The binder covers a patch of the sulfurtransferase subunit TusD, from an uncultured Pseudoteredinibacter, where the end of a helix meets strand edges and neighbouring loops. It is a nanobody, numbered here sequentially along its chain. All structures and binding effects are computed estimates that await experimental testing.

Target sequence: MNYLINVTAPPSSQTSLSALRFCQALLKKGHNISRVFFYGDGVYNANSLLSPPTDENNMEQLWRDFGGNEQVELVVCIAAAVRRGLLNEEEAKRYNKPASNIQAPFIVSGLGQMIEGAVLADRSLTFS

Starting nanobody: QVQLQESGGGLVQAGGSLRLSCAAAGRTSEITAMGWFRQAPGKEREFVGTMMLRSDYAYYADSVKGRFIISRDNAKNTVYLQMNSLKPEDTAVYYCAARSRYYYPGSESRYWGQGTQVTVSS

Here is the predicted structure of the unmutated complex.
Amino acid sequence: MNYLINVTAPPSSQTSLSALRFCQALLKKGHNISRVFFYGDGVYNANSLLSPPTDENNMEQLWRDFGGNEQVELVVCIAAAVRRGLLNEEEAKRYNKPASNIQAPFIVSGLGQMIEGAVLADRSLTFS
Amino acid sequence: QVQLQESGGGLVQAGGSLRLSCAAAGRTSEITAMGWFRQAPGKEREFVGTMMLRSDYAYYADSVKGRFIISRDNAKNTVYLQMNSLKPEDTAVYYCAARSRYYYPGSESRYWGQGTQVTVSS
């Protein structure tokens, strides 16, 4: 089955790790996830500056590795990200900011892509 | 549907280089990622690297970082795997894999090529 996965849980929440593990299990079972959508506080999972202690998970790194290993797009809601001080290079330039903290492969997009993903999916799950 | 055709495998001495190609045909505008997996005899298939087509970002497994380079030719819907400084442990069947943003009933989540053998001799 085709799943749309939405993550609103921040990296500090165990729910973000639970979402990642759920995605891995779905793909191992032969289901399909073409993208994971981060919105609300979930956009913090895309923060390239996350620097947790070495004995804790770096959720940006875990999501990044998952996206590569499974060929899954990682999409961040642009409005939620900008509001929270999360910018890729393009948005940092647009807002005349000295730095960016969202890097490829995370891409920013708006509500239109979320709606398109929901239309194409058999199921939609949100991890809060 | 999407069809993937690999080329460029062969026999090479340790320290040598090979370049693999994967050409996509069919509904290629729907492809969001193209990349490479490999399977050595008696081992599970493992990730090598992938190109995320919208971000133009290349991922690599730790075992190949700095030695393998993924590139693409947008006009030909083709990704390449440049394999440098090859080691005997790189010997495997290399598979191209692509993910589409669309699903078709009864299909798998990913499209696979048939594989190409890479053999690295000491």
């Amino acid at each position: 089955m085709n799943y749309l996965i939405n993550v609103t849980a921040p990296p500090s929440s165990q729910t973000s790790l639970s979402a990642l593990r759920f995605c891995q299990a779905l793909l191992k079972k032969g289901h399909n996830i073409s993208r994971v959508f981060f919105y609300g506080d979930g956009v913090y999972n895309a923060n390239s500056l996350l620097s947790p202690p070495t004995d804790e998970n770096n959720m940006e790194q875990l999501w990044r590795d998952f996206g590569g290993n499974e060929q899954v797009e990682l999409v961040v809601c642009i409005a939620a990200a900008v509001r929270r001080g999360l910018l890729n290079e393009e948005e940092a330039k647009r807002y005349n900011k000295p730095a960016s903290n969202i890097q490829a492969p995370f891409i920013v997009s708006g509500l239109g892509q979320m709606i398109e993903g929901a239309v194409l999916a058999d199921r939609s799950l949100t991890f809060s | 549907q999407v069809q993937l055709q690999e080329s460029g495998g062969g026999l090479v001495q340790a320290g040598g280089s090979l370049r693999l190609s994967c050409a996509a045909a069919g509904r290629t505008s729907e492809i969001t990622a193209m990349g490479w997996f490999r399977q050595a005899p008696g081992k599970e298939r493992e990730f090598v690297g992938t190109m995320m087509l919208r971000s133009d970002y290349a991922y690599y497994a730790d075992s190949v970082k700095g030695r393998f380079i993924i590139s693409r030719d947008n006009a030909k819907n083709t990704v390449y795997l440049q394999m440098n400084s090859l080691k005997p442990e790189d010997t495997a069947v290399y598979y191209c894999a692509a993910r589409s943003r669309y699903y078709y009933p009864g299909s798998e989540s990913r499209y696979w090529g048939q594989g190409t053998q890479v053999t690295v001799s000491s």

Initially, CDR2 lies against the target's Arg64, Gly68, Gln71, Glu73 and Pro105, while CDR3 reaches its Asn2, Asn32, Glu70 and Gln71. Each step edits the parent, meaning the best design so far.

The first step, M52Y, replaces a CDR2 methionine resting on the target's Gln71, Glu73 and Pro105. The variant is a stronger predicted binder and becomes the parent. Tyr52 packs against the target's Val72, Glu73 and Pro105 and hydrogen-bonds to its backbone at Gly67, Gly68 and Val72. The gain probably comes from pairing a broad ring with a hydroxyl that satisfies backbone groups at the helix end.

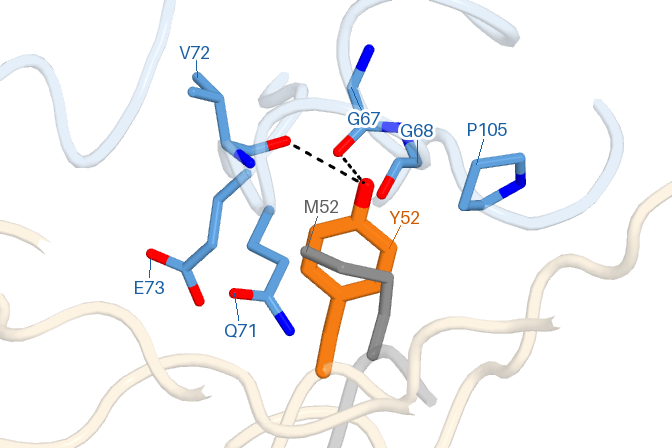
M52Y beside target Gly67, Gly68, Val72, Glu73 and Pro105, with the old side chain gray, the new one orange and target residues blue. Only one of the repeated predictions is pictured each time, with dashes for its possible hydrogen bonds; the text follows the consensus of the predictions, so the two can differ.

G35I and Y59D come together. Gly35 in CDR1 grazes the target's Gln71, and Tyr59 in CDR2 hydrogen-bonds to its Arg64 and Asp65. Predicted affinity falls sharply, and the parent stays. No reliable pose emerges. Isoleucine may crowd a tight space, or aspartate may be repelled by Asp65, but the two effects cannot be separated.

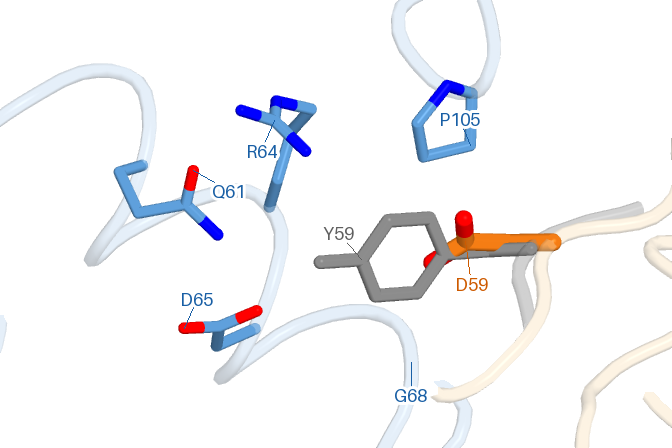
Y59D laid onto the parent's pose, near target Arg64, Asp65 and Pro105.

R99E reverses the charge of a CDR3 arginine that forms a salt bridge with the target's Glu70 and hydrogen-bonds to that residue's backbone and to Asn32. With this edit, modelled binding weakens greatly. The variant has no dependable pose, plausibly because one carboxylate now faces another.

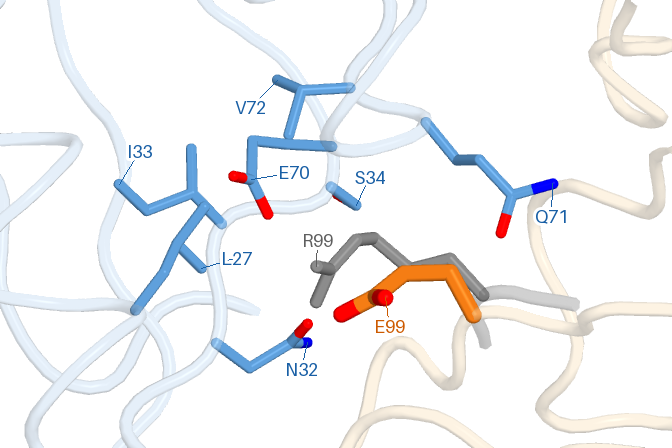
R99E near target Asn32, Glu70 and Gln71.

R54S and S55D alter adjacent CDR2 residues. Arg54 pairs with the target's Glu73 and Glu116, despite the like charge of its Arg35 nearby, and Ser55 brushes its Ile107. The pair is predicted to be highly detrimental. The nanobody adopts another pose, with Ser54 bonded to the target's Ala104 backbone and Asp55 paired with its Arg64. Trading a positive charge for a negative one near two glutamates may disfavor the original arrangement.

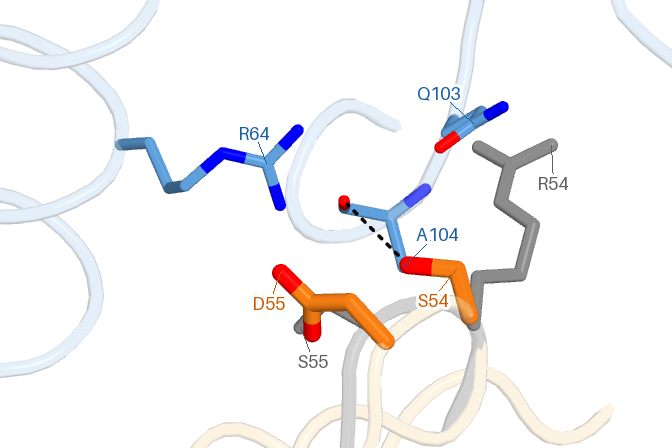
R54S and S55D near target Arg64 and Ala104, with the parent laid onto the new pose.

T50L replaces a CDR2 threonine that sits against the target's Gly68 and Gln71 and hydrogen-bonds to the Gly68 backbone. The modelled variant associates far less readily. Leucine keeps the packing but cannot make the hydrogen bond, and the binder's Tyr52 also loses its bond to Gly68. A small polar side chain seems to suit this spot.

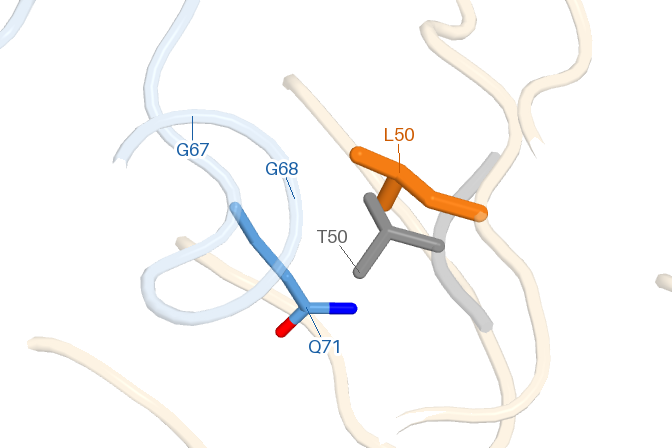
T50L beside target Gly67, Gly68 and Gln71.

Y52R and Y102F change the tyrosine bonded to the target's helix end and a CDR3 tyrosine lying on its Asn2 and Leu120. This variant is a much weaker predicted binder. Arg52 gains a salt bridge to the target's Glu73 but makes none of the backbone bonds, while Phe102 only skims Asn2. The lost bonds are the likelier cause, though neither edit is tested alone.

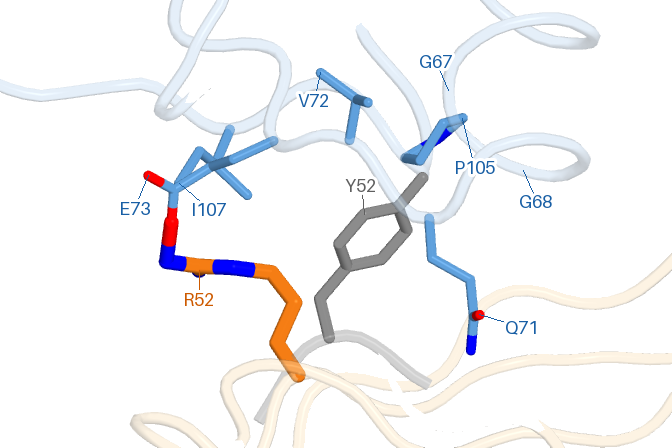
Y52R among target Gly67, Gly68, Val72, Glu73 and Pro105.

Y57V and Y103Q replace a CDR2 tyrosine covering the target's Ala104, Pro105 and Ile107, and a CDR3 tyrosine contacting its Asn2 and Asn32. Predicted affinity increases, and both edits join M52Y in the parent. Val57 covers the same nonpolar patch, while Gln103 keeps the old contacts and adds hydrogen bonds to the target's backbone at Met1 and Gly30. A compact hydrophobe and a flexible amide may each suit their sites, but the credit belongs to the pair.

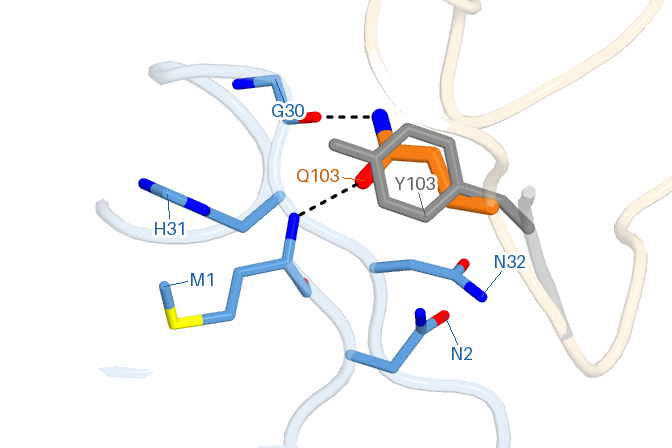
Y103Q beside target Met1, Asn2, Gly30 and Asn32.

T50M and A97V alter the threonine bonded to the target's Gly68 and a CDR3 alanine whose backbone bonds to its Gln71. With both, predicted binding weakens, so the parent is retained. The new side chains pack against Gln71, but both hydrogen bonds disappear, as does the one from the binder's Tyr52 to Gly68. As with T50L, nonpolar bulk appears a poor substitute, although valine may share the responsibility.

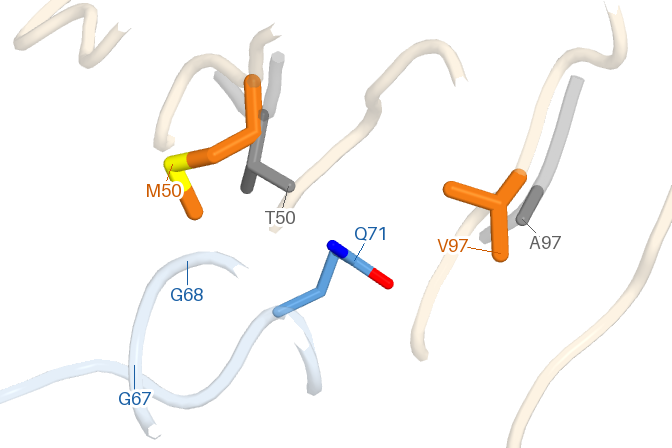
T50M and A97V near target Gly67, Gly68 and Gln71.

A33L enlarges a CDR1 alanine that touches the target's Gln71. The edit is predicted to be detrimental. Leucine reaches no additional target residue, while the binder's Thr50 leaves Gly68 and hydrogen-bonds to Gln71 instead. Leucine may disturb the local fit without offering anything in return.

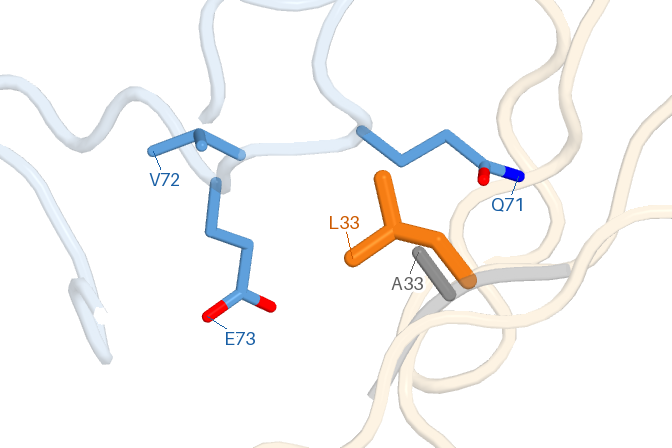
A33L near target Gln71, Val72 and Glu73.

T32L and G35D alter CDR1 residues in only faint contact with the target, at Ser34 and Gln71 respectively. The variant is computed to associate much less readily. Its pose changes, bringing Leu32 onto the target's Asp65 and Asn69 and leaving Asp35 without a stable partner. Position 35 may lack room for a charged side chain, but this pair cannot establish that.

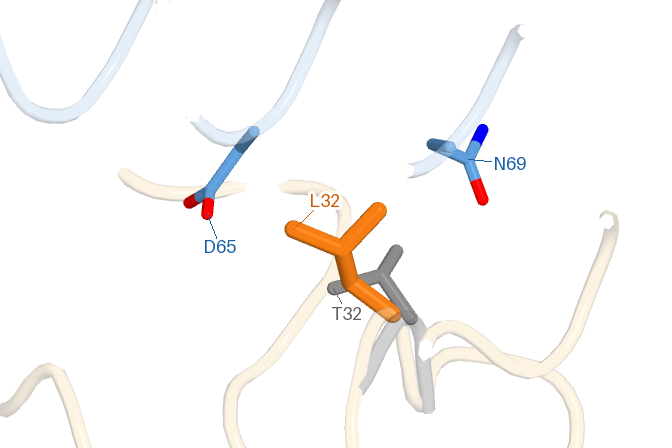
T32L near target Asp65 and Asn69, with the parent laid onto the new pose.

Y102T removes a CDR3 ring that now rests only on the target's Asn2. The variant is about equal to the parent in predicted binding and is not carried forward. Threonine just brushes the target's Asn2 and Asn32, suggesting that the ring contributes little.

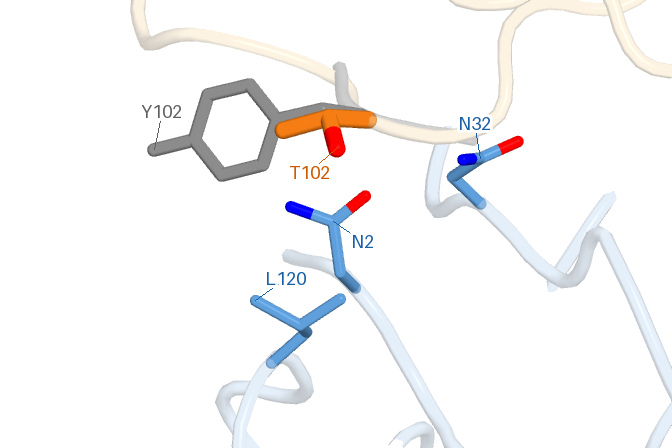
Y102T near target Asn2, Asn32 and Leu120.

S55T adds a methyl group to a CDR2 serine lying against the target's Ile107. Computed affinity roughly matches that of the parent, which stays. Threonine makes the same contact, so either small hydroxyl residue appears adequate.

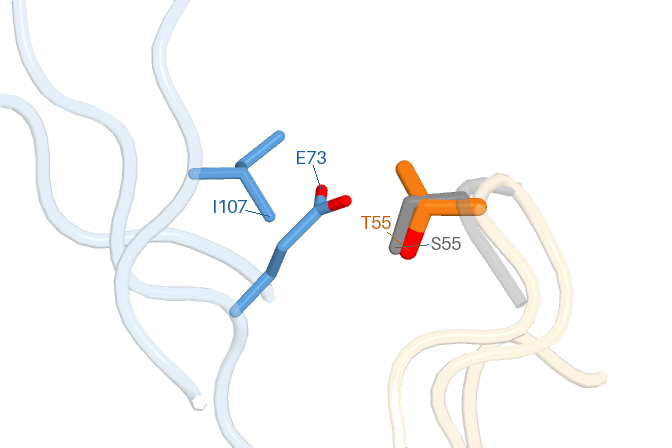
S55T near target Glu73 and Ile107.

S100L replaces a CDR3 serine that hydrogen-bonds through its backbone to the target's Asn32. Modelled binding holds steady, and the edit is not kept. Leucine preserves the bond, which needs no particular side chain, and finds nothing new to touch.

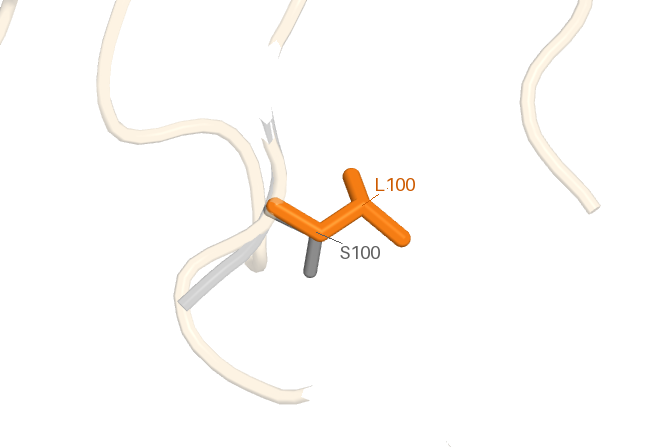
S100L, with no target residue close enough to be drawn.

S109G strips the side chain from a CDR3 serine resting on the target's Asn32. The edit is predicted to be neutral, leaving the parent unchanged. Contact with Asn32 fades, and the binder's Tyr102 shifts from the target's Asn2 to its Leu120. These peripheral contacts seem to matter little.

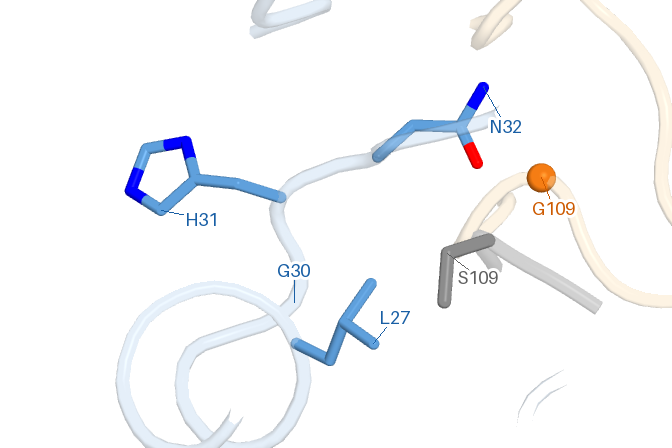
S109G near target Gly30, His31 and Asn32.

A33W and R54H change the alanine beside the target's Gln71 and the arginine that contacts its Arg35, Glu73 and Gln113. The modelled variant associates about as readily as the parent and is set aside. Trp33 spreads across the target's Gln71, Glu73 and Pro105, His54 makes no lasting contact, and the binder's Thr50 again leaves Gly68. The new packing may offset the losses, and size alone is unlikely to explain the A33L result.

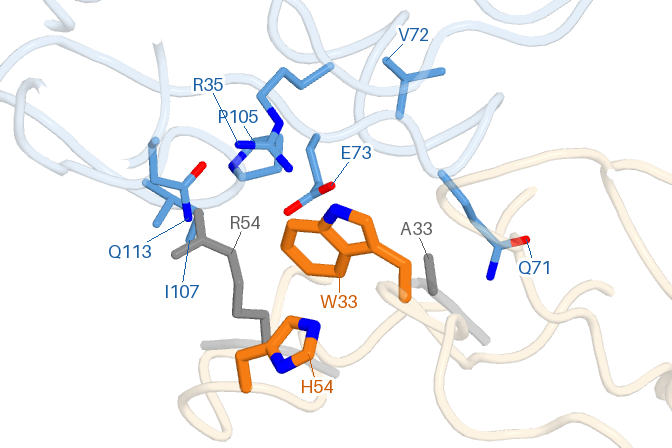
A33W and R54H near target Arg35, Gln71, Glu73, Pro105 and Gln113.

R99G removes the arginine side chain that engages the target's Asn32, Glu70 and Gln71. The variant is a far weaker predicted binder. Glycine makes only a backbone bond to Gln71, and the binder's Gln103 loses its bonds to the target's Asn2 and Gly30. Since removal and charge reversal both cost heavily, the arginine probably anchors CDR3.

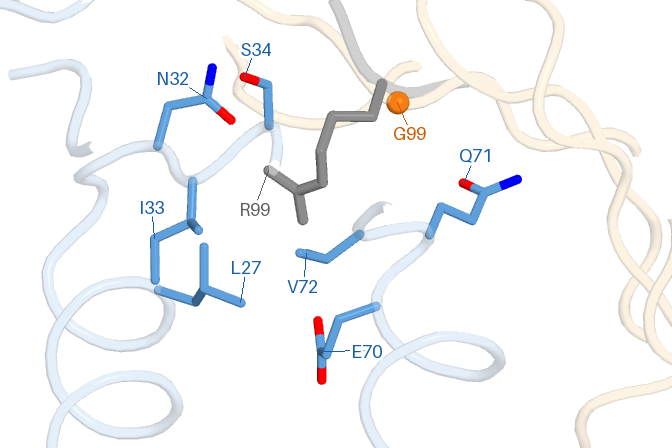
R99G near target Asn32, Glu70 and Gln71.

G35F places a ring where CDR1 glycine scarcely meets the target's Gln71. Predicted affinity drops steeply, and no credible pose is found. This single edit agrees with the pairs containing G35I and G35D, suggesting that the glycine leaves necessary space.

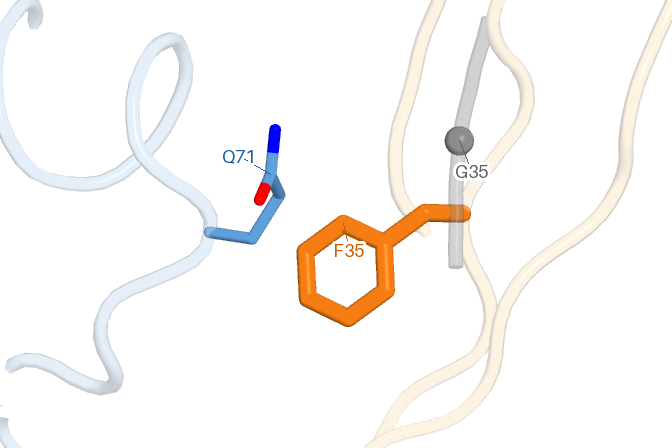
G35F near target Gln71.

The best design overall carries M52Y, Y57V and Y103Q. Its interface is modelled with confidence, and its predicted binding is far better than that of the starting nanobody.

Final sequence: QVQLQESGGGLVQAGGSLRLSCAAAGRTSEITAMGWFRQAPGKEREFVGTMYLRSDVAYYADSVKGRFIISRDNAKNTVYLQMNSLKPEDTAVYYCAARSRYQYPGSESRYWGQGTQVTVSS

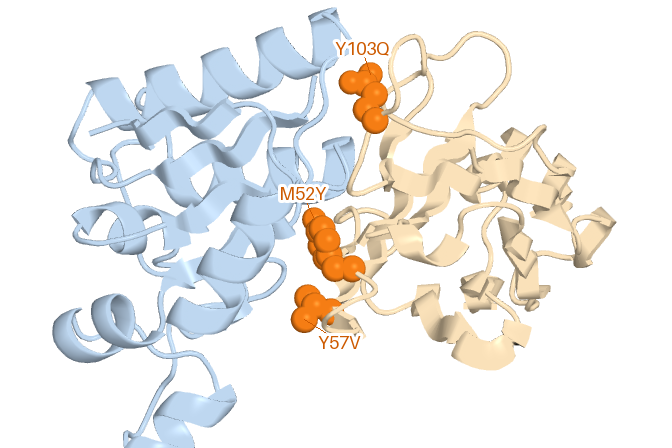
The final complex, with the target pale blue, the binder pale orange and the side chains that differ from the start as orange spheres.

The predictions favor a binder that fits closely around the target's Gly67 to Glu73 and satisfies its exposed backbone. On the binder, this means tyrosine at 52 for packing and hydrogen bonding, a small hydroxyl residue at 50, arginine at 99 to meet the target's Glu70, and glycine at 35. Valine at 57, on the target's nonpolar patch around Pro105, and glutamine at 103, near its N terminus, are favored as a pair. Tyr59 and Arg54 are reasonable to retain, although neither is tested alone and Arg54 can give way to histidine when Trp33 is present. Binder positions 55, 100, 102 and 109 tolerate single substitutions without predicted gain.

The predictions disfavor added bulk at 35, leucine at 33, larger nonpolar residues at 50 and loss of the arginine at 99. Every variant that introduces an acidic residue also fares badly, though only R99E does so in isolation. On this surface, new packing or a new salt bridge seldom appears to repay the loss of well-placed hydrogen bonds.